Tuning a helical minibinder against a WXG repeat protein

The surface this binder covers is a long, mostly helical face of a WXG repeat protein from Mycobacteriaceae, where aliphatic and aromatic side chains are interspersed with polar ones. The binder has 64 residues and lays two helices against that face. None of these designs has been made or assayed, so the structures and binding effects are all computed.

Target sequence: MPAGVIKLTNEEMLNIAQQGQSHCDSYSAQTRALVNVANEFATMHMRGAAGVAVLNKTTELQQTVDRMTQTSSEKYQGVGQFAQAGLNSTQEAQSRIMAIASA

Starting binder: MKKILRVLKRFNKKMASAFKEMMSLVKKVDGDDSEAAEKYIDLAKKMKKTATDEIEELEELLKK

The two are predicted to dock like this:
Amino acid sequence: MPAGVIKLTNEEMLNIAQQGQSHCDSYSAQTRALVNVANEFATMHMRGAAGVAVLNKTTELQQTVDRMTQTSSEKYQGVGQFAQAGLNSTQEAQSRIMAIASA
Amino acid sequence: MKKILRVLKRFNKKMASAFKEMMSLVKKVDGDDSEAAEKYIDLAKKMKKTATDEIEELEELLKK
């Protein structure tokens, strides 16, 4: 199983999941900032079709970011839950071994 | 983990295509010197860099 396949420890997988969820949050925040700037274009060029086009395209991007970050976040959450379960199981087995050795 | 990388690579492709279209539109609206156009372009570049950095980190961890 490990031969020819990258092995990640449960701790490494948990770190990746946490970092990935942070990136999803950053994308959402940056997209909101883009929408704010696009609204400035529309406000400054209220009669201009080009300003409206920028706002419309930015809104379309926001929808794309929302869909993709939701999908990515779900995958990161699953990886994190699996890694946490692995860490909990290892810790529990270790504690039982230590209890037996003390008896 | 390869499923996550596949999703992120597809996301990066869609982002790059959308940014190309939006940067072209922005340049037509305000030209090169507009403060709002520069803010927009800078934010878009940061988003692309963040996605690219994340993909590179995952690929490095998965490298054989």

Mutations always refer to the binder. Each candidate is built on the incumbent, meaning the best design so far, and compared with it.

1. After L8I, predicted binding deteriorates. In the starting design, L8 on helix 1 only grazes target S72 and Y76, yet the isoleucine version has no reliable placement. Moving the branch next to the backbone may suit the helix less well, but such light contacts explain little.

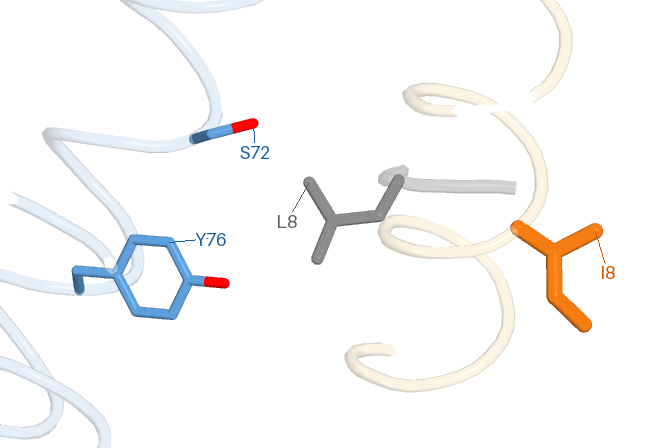
L8I on the earlier pose beside target S72 and Y76, with the old side chain gray, the new one orange and target residues blue. The close-ups each come from a single predicted structure, whose polar contacts are dashed; the text follows the consensus of the predictions, so the two can differ.

2. The M15L variant should bind more tightly than the incumbent. Methionine at this helix 1 position rests on target Y27, while leucine keeps Y27 and adds V65 and M68. The pose shifts, bringing binder L8 against target S72 and taking binder M22 off target L61. A compact, branched side chain plausibly fills this hydrophobic patch better. M15L is carried forward.

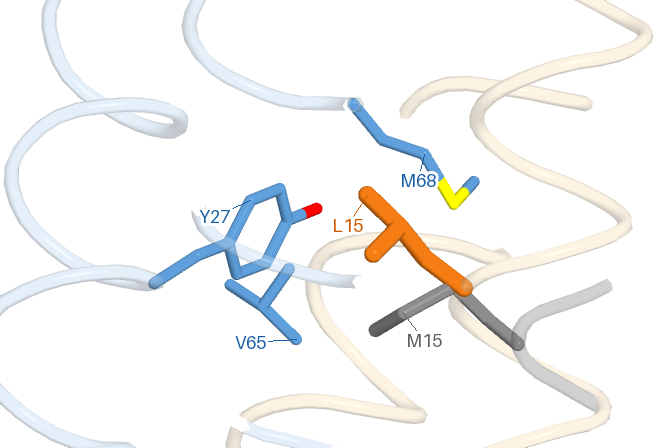
M15L in the new pose, with target Y27, V65 and M68.

3. When K14V and L15I are introduced together, the complex is predicted to be much weaker. K14 had been lying against target M68, and L15 against Y27, V65 and M68. The variant has no dependable pose. Two adjacent beta-branched residues could strain helix 1, though this candidate cannot separate their effects.

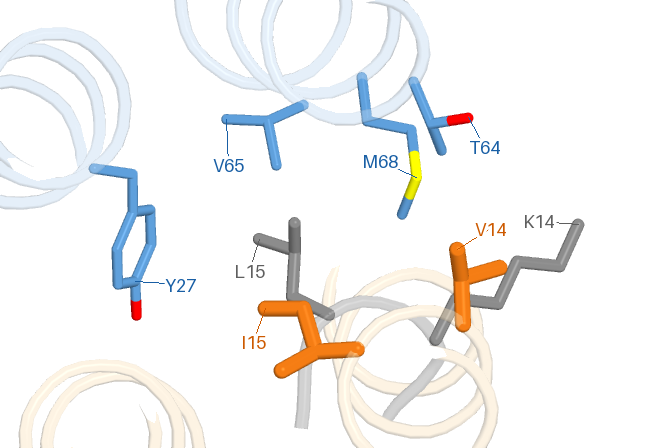
K14V and L15I on the earlier pose, with target Y27, T64, V65 and M68.

4. Here's what N12Y does in the model: it lowers affinity sharply. N12 on helix 1 hydrogen-bonds to target Y27 and Y76. Tyrosine keeps the Y76 bond but merely packs on Y27, and binder E54 loses its own bond to Y76. A large ring probably disturbs a polar network that the small amide fits.

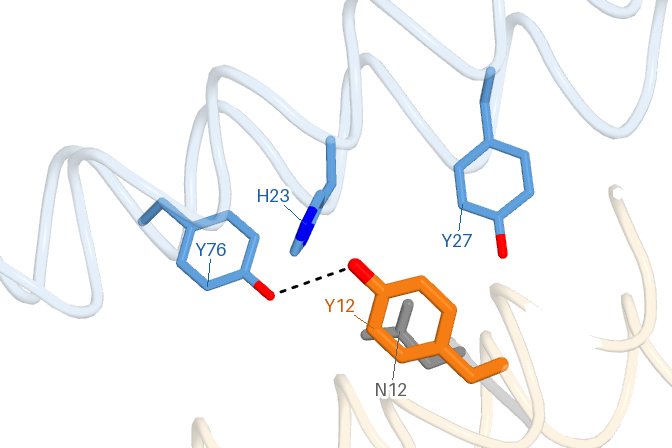
N12Y among target H23, Y27 and Y76.

5. Computed binding deteriorates badly after L15Y. The tyrosine stays on target Y27 but trades V65 and M68 for Q30 and a hydrogen bond to T31, with the binder sitting differently. I read this as a ring too large for the space leucine occupies, with the new bond failing to compensate.

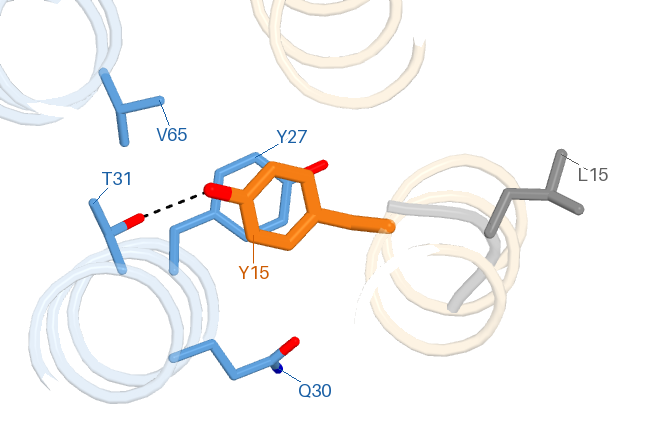
L15Y in the new pose, with target Y27, Q30, T31 and V65.

6. The K14V variant should bind less tightly than the incumbent. Lysine's long hydrocarbon stem reaches target M68, whereas valine only brushes T64, and binder L8 slips off target S72 and K75 as the pose shifts. Reach seems to matter here. The drop is smaller than in candidate 3, suggesting that L15I added a cost of its own there.

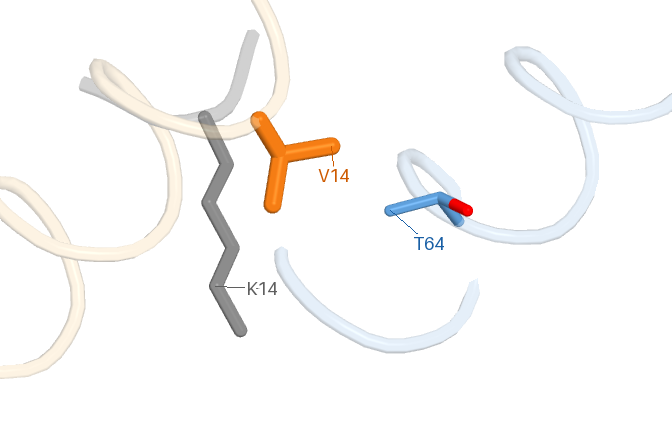
K14V in the new pose, near target T64.

7. With Y40Q and L43V introduced, the modelled complex is far weaker. On helix 2, Y40 covers target L34, V37, F41 and T58 and hydrogen-bonds to T58, while L43 meets A33 and L34. The variant cannot be placed with confidence. Both mutations remove hydrophobic surface from the same patch, and either could be responsible.

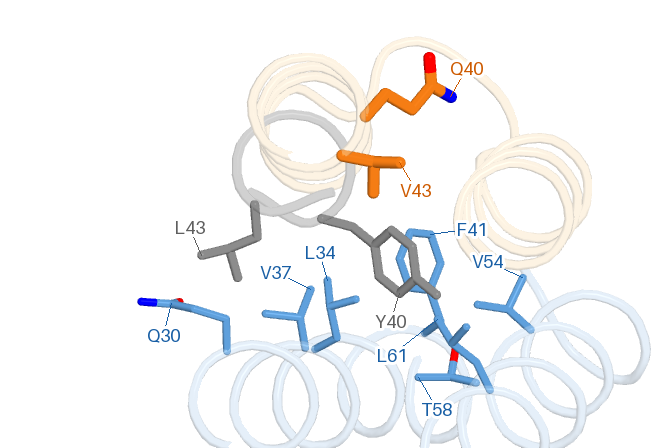
Y40Q and L43V on the earlier pose, with target Q30, L34, V37, F41, V54, T58 and L61.

8. Here's what L8A does: it cuts predicted affinity heavily. In the incumbent, L8 nestles against target S72, K75 and Y76, and with alanine no convincing pose emerges. A methyl group presumably cannot span those three residues. Alanine is a good helix former, so lost packing is the likelier cause.

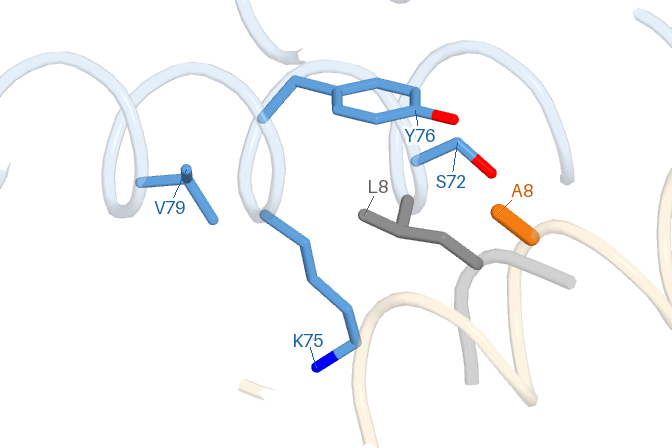
L8A with target S72, K75, Y76 and V79.

9. After F11M, modelled binding deteriorates steeply. F11 on helix 1 lies across target T71, S72 and K75. Methionine turns to Y27 and M68 instead, and binder V7 loses target K75. Giving up the contacts around S72 may be the cost, and being hydrophobic is evidently not enough at this position.

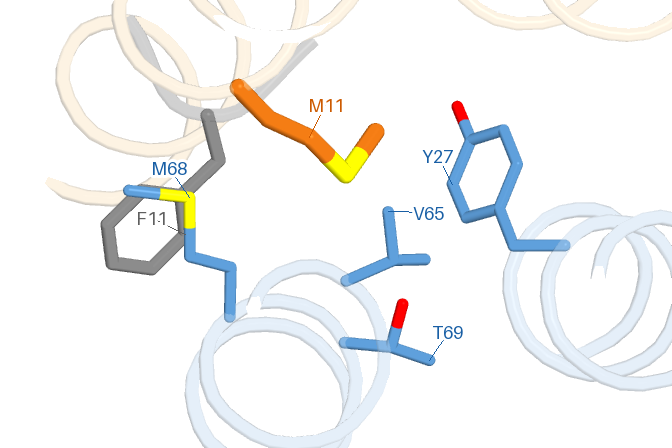
F11M in the new pose, with target Y27, V65, M68 and T69.

10. The Y40F variant should bind far less tightly than the incumbent. Only a hydroxyl is removed, taking away the side chain's ability to hydrogen-bond to target T58, yet the pose becomes uncertain. That bond may help orient the ring against target L34, V37 and F41, although there is no trustworthy variant structure to check.

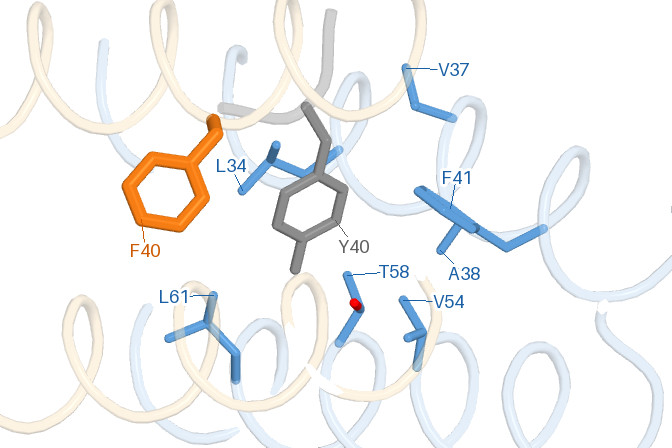
Y40F on the earlier pose, with target L34, V37, A38, F41, V54, T58 and L61.

11. When F19D is introduced, the complex is expected to be much weaker. F19 on helix 1 bridges target Y27, L61 and V65. Aspartate makes no lasting contact, and the binder shifts. A short, charged side chain is a poor match for this nonpolar surface, since burying it would cost hydration and return little packing.

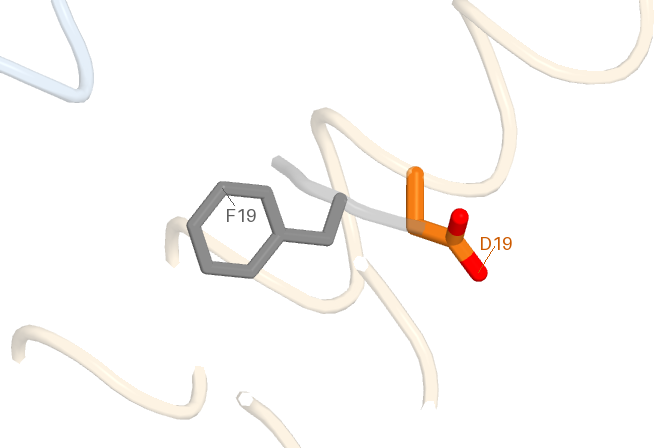
F19D in the new pose, with no target residue close enough to draw.

12. Here's what K2H and S34I do together: they greatly lower computed affinity. Neither K2 on helix 1 nor S34 on helix 2 has a steady hold on the target, but the variant finds no clear binding position. The contacts don't explain this result.

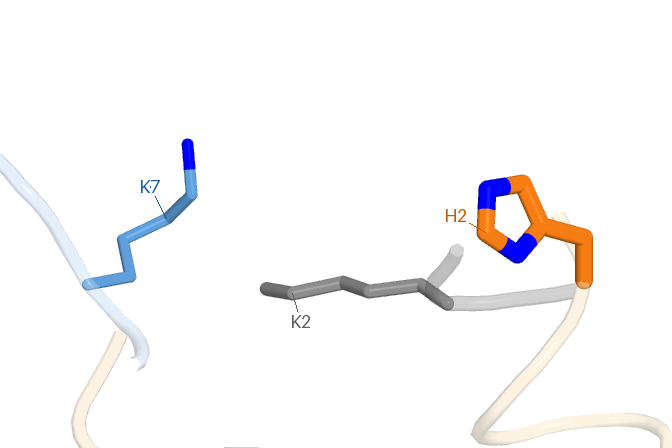
K2H on the earlier pose, near target K7.

13. Predicted binding deteriorates after E54M and K64F. E54 on helix 2 hydrogen-bonds to target Q19, H23 and Y76, and the terminal K64 forms a salt bridge with target E12. In a different pose, M54 lies on target Y27 and F64 just skims K75. Trading polar partnerships for modest packing looks unprofitable, though neither mutation is tried alone.

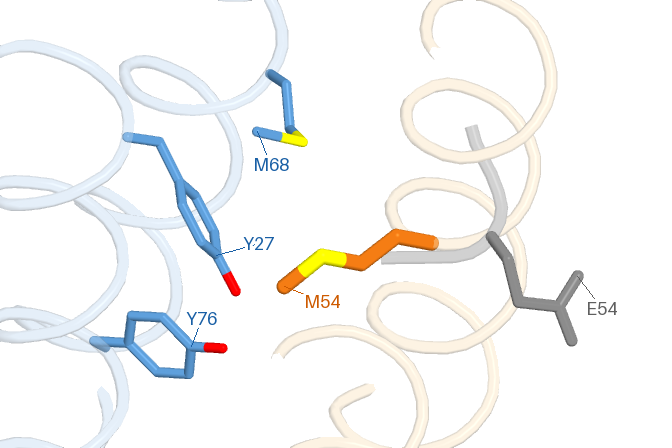
E54M in the new pose, with target Y27, M68 and Y76.

14. The F11H variant should bind much less tightly than the incumbent. Histidine puts a smaller, more polar ring where phenylalanine meets target T71, S72 and K75, and the model settles on no reliable arrangement. A ring alone is apparently insufficient, but there are no new contacts to show why.

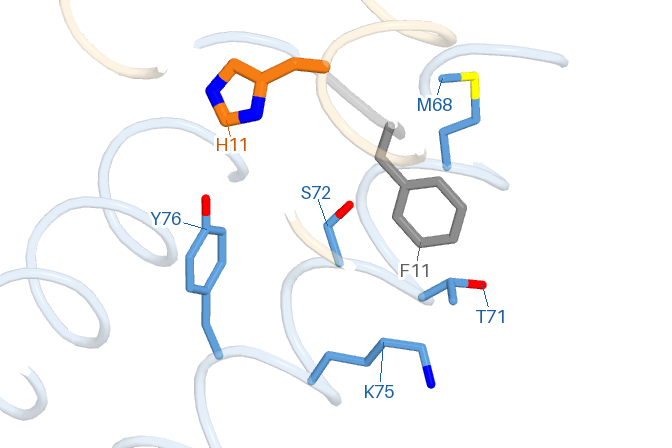
F11H on the earlier pose, with target M68, T71, S72, K75 and Y76.

15. When L8I is introduced again, now alongside M15L, the predicted complex is far weaker. Isoleucine retains target Y76 but exchanges S72 and K75 for H23 in a different pose. Taken with candidates 1 and 8, this suggests that the site needs leucine's shape as well as its size.

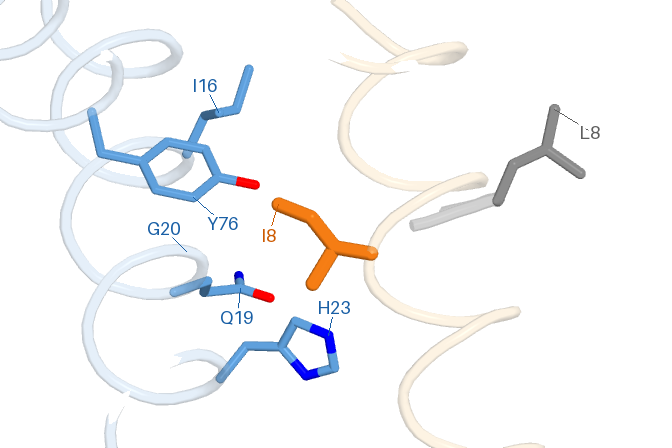
L8I in the new pose, with target I16, Q19, G20, H23 and Y76.

16. Here's what S34T and A37H do to this binder: they lower predicted affinity substantially. On helix 2, position 34 stays clear of the target either way. A37 fits against target F41, whereas histidine meets A50 instead, and the shifted binder loses L8's contacts with target S72 and K75. Crowding near F41 is plausible, but S34T may contribute.

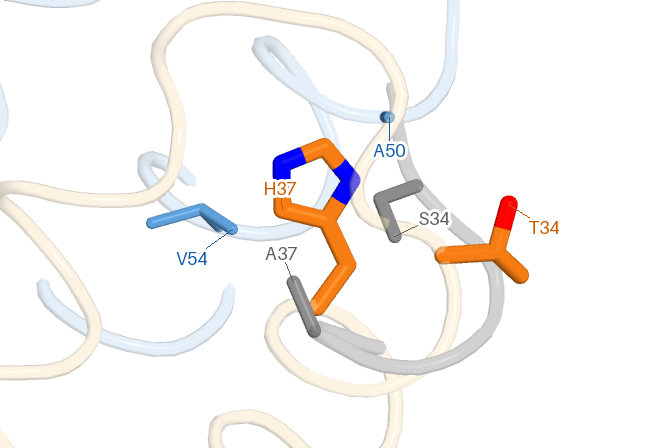
S34T and A37H in the new pose, with target A50 and V54.

17. After D30S, computed binding improves. D30 on helix 1 sits against target F41. Serine only lightly touches target M46, while binder V26 gains a contact with target V54. Removing a charge beside nonpolar residues may let this end of the helix settle in. D30S joins M15L in the incumbent.

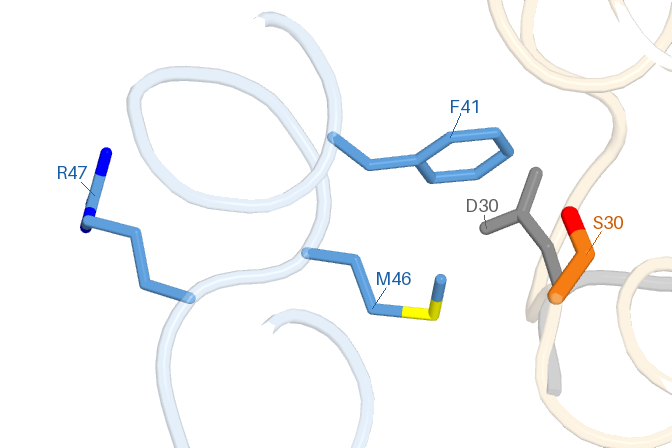
D30S with target F41, M46 and R47.

18. The L58F variant should bind less tightly than the incumbent. L58 on helix 2 packs against target I16, but phenylalanine leaves it and scarcely reaches Y76. Binder F11 also loses target M68 and S72. The larger ring appears to rearrange the neighborhood without finding a good seat itself.

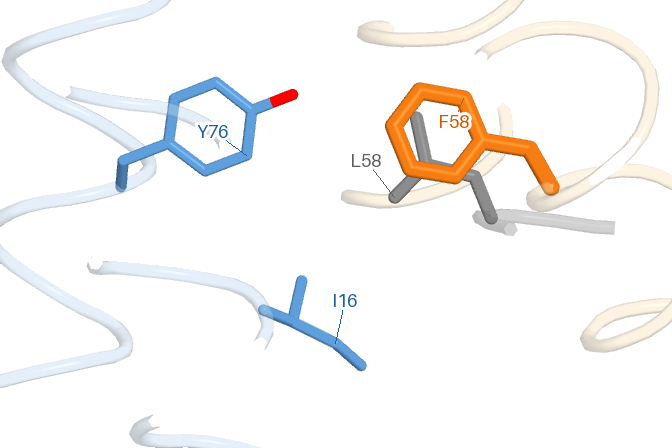
L58F with target I16 and Y76.

19. When F11N and T50N are introduced, the complex is predicted to be tighter. F11 had been touching target M68, T71, S72 and K75, and asparagine keeps M68 while hydrogen-bonding to S72. On helix 2, position 50 keeps target H23 and releases Y27. Binder E21 gains a salt bridge with target K57, though binder N12 loses its bond to target Y27. The S72 bond could supply what methionine and histidine did not, but neither mutation can be credited separately. Both are kept.

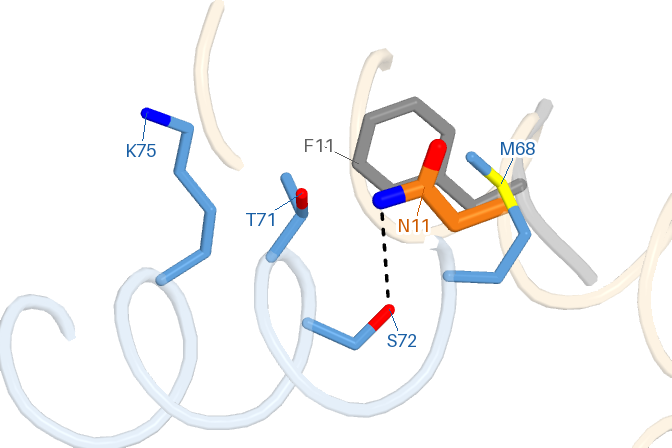
F11N with target M68, T71, S72 and K75.

The best design overall carries F11N, M15L, D30S and T50N. It has a confidently modelled interface and is predicted to bind far better than the starting binder.

Final binder: MKKILRVLKRNNKKLASAFKEMMSLVKKVSGDDSEAAEKYIDLAKKMKKNATDEIEELEELLKK

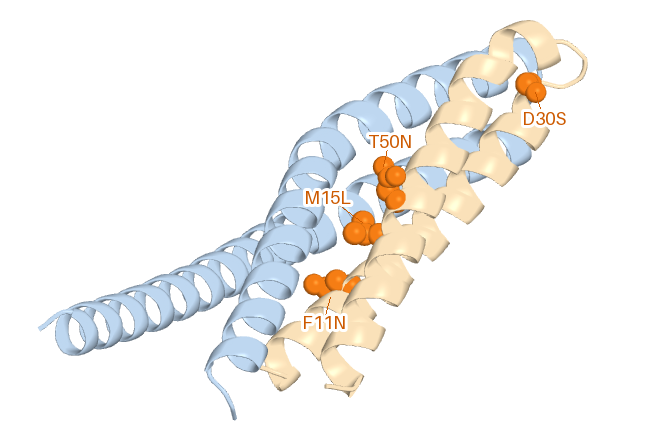
The final complex, with the target pale blue, the binder pale orange and side chains that differ from the start as orange spheres.

So what does this target want? The predictions favor a well-fitted hydrophobic core along helix 1: leucine at binder position 8 against target S72, K75 and Y76, leucine at 15 against target Y27, V65 and M68, and phenylalanine at 19 against target Y27 and V65. Position 14 seems to need a side chain long enough to reach target M68. On helix 2 they favor tyrosine at 40 with L43 beside it over target L34, although the final model no longer shows the bond to target T58. Leucine is preferred to phenylalanine at 58.

Around that core, the models favor polar side chains with specific partners: binder N12 and E54 with target Y76, binder N11 with target S72 (tried only alongside N50), and binder E21 and K64 with target K57 and E12. Near target F41, small uncharged residues such as binder S30 and A37 look best.

The changes to avoid, going by these predictions, are beta-branched residues at binder positions 8, 14 and 15, alanine at 8, tyrosine at 12 or 15, methionine or histidine at 11, aspartate at 19, and removal of the hydroxyl at 40.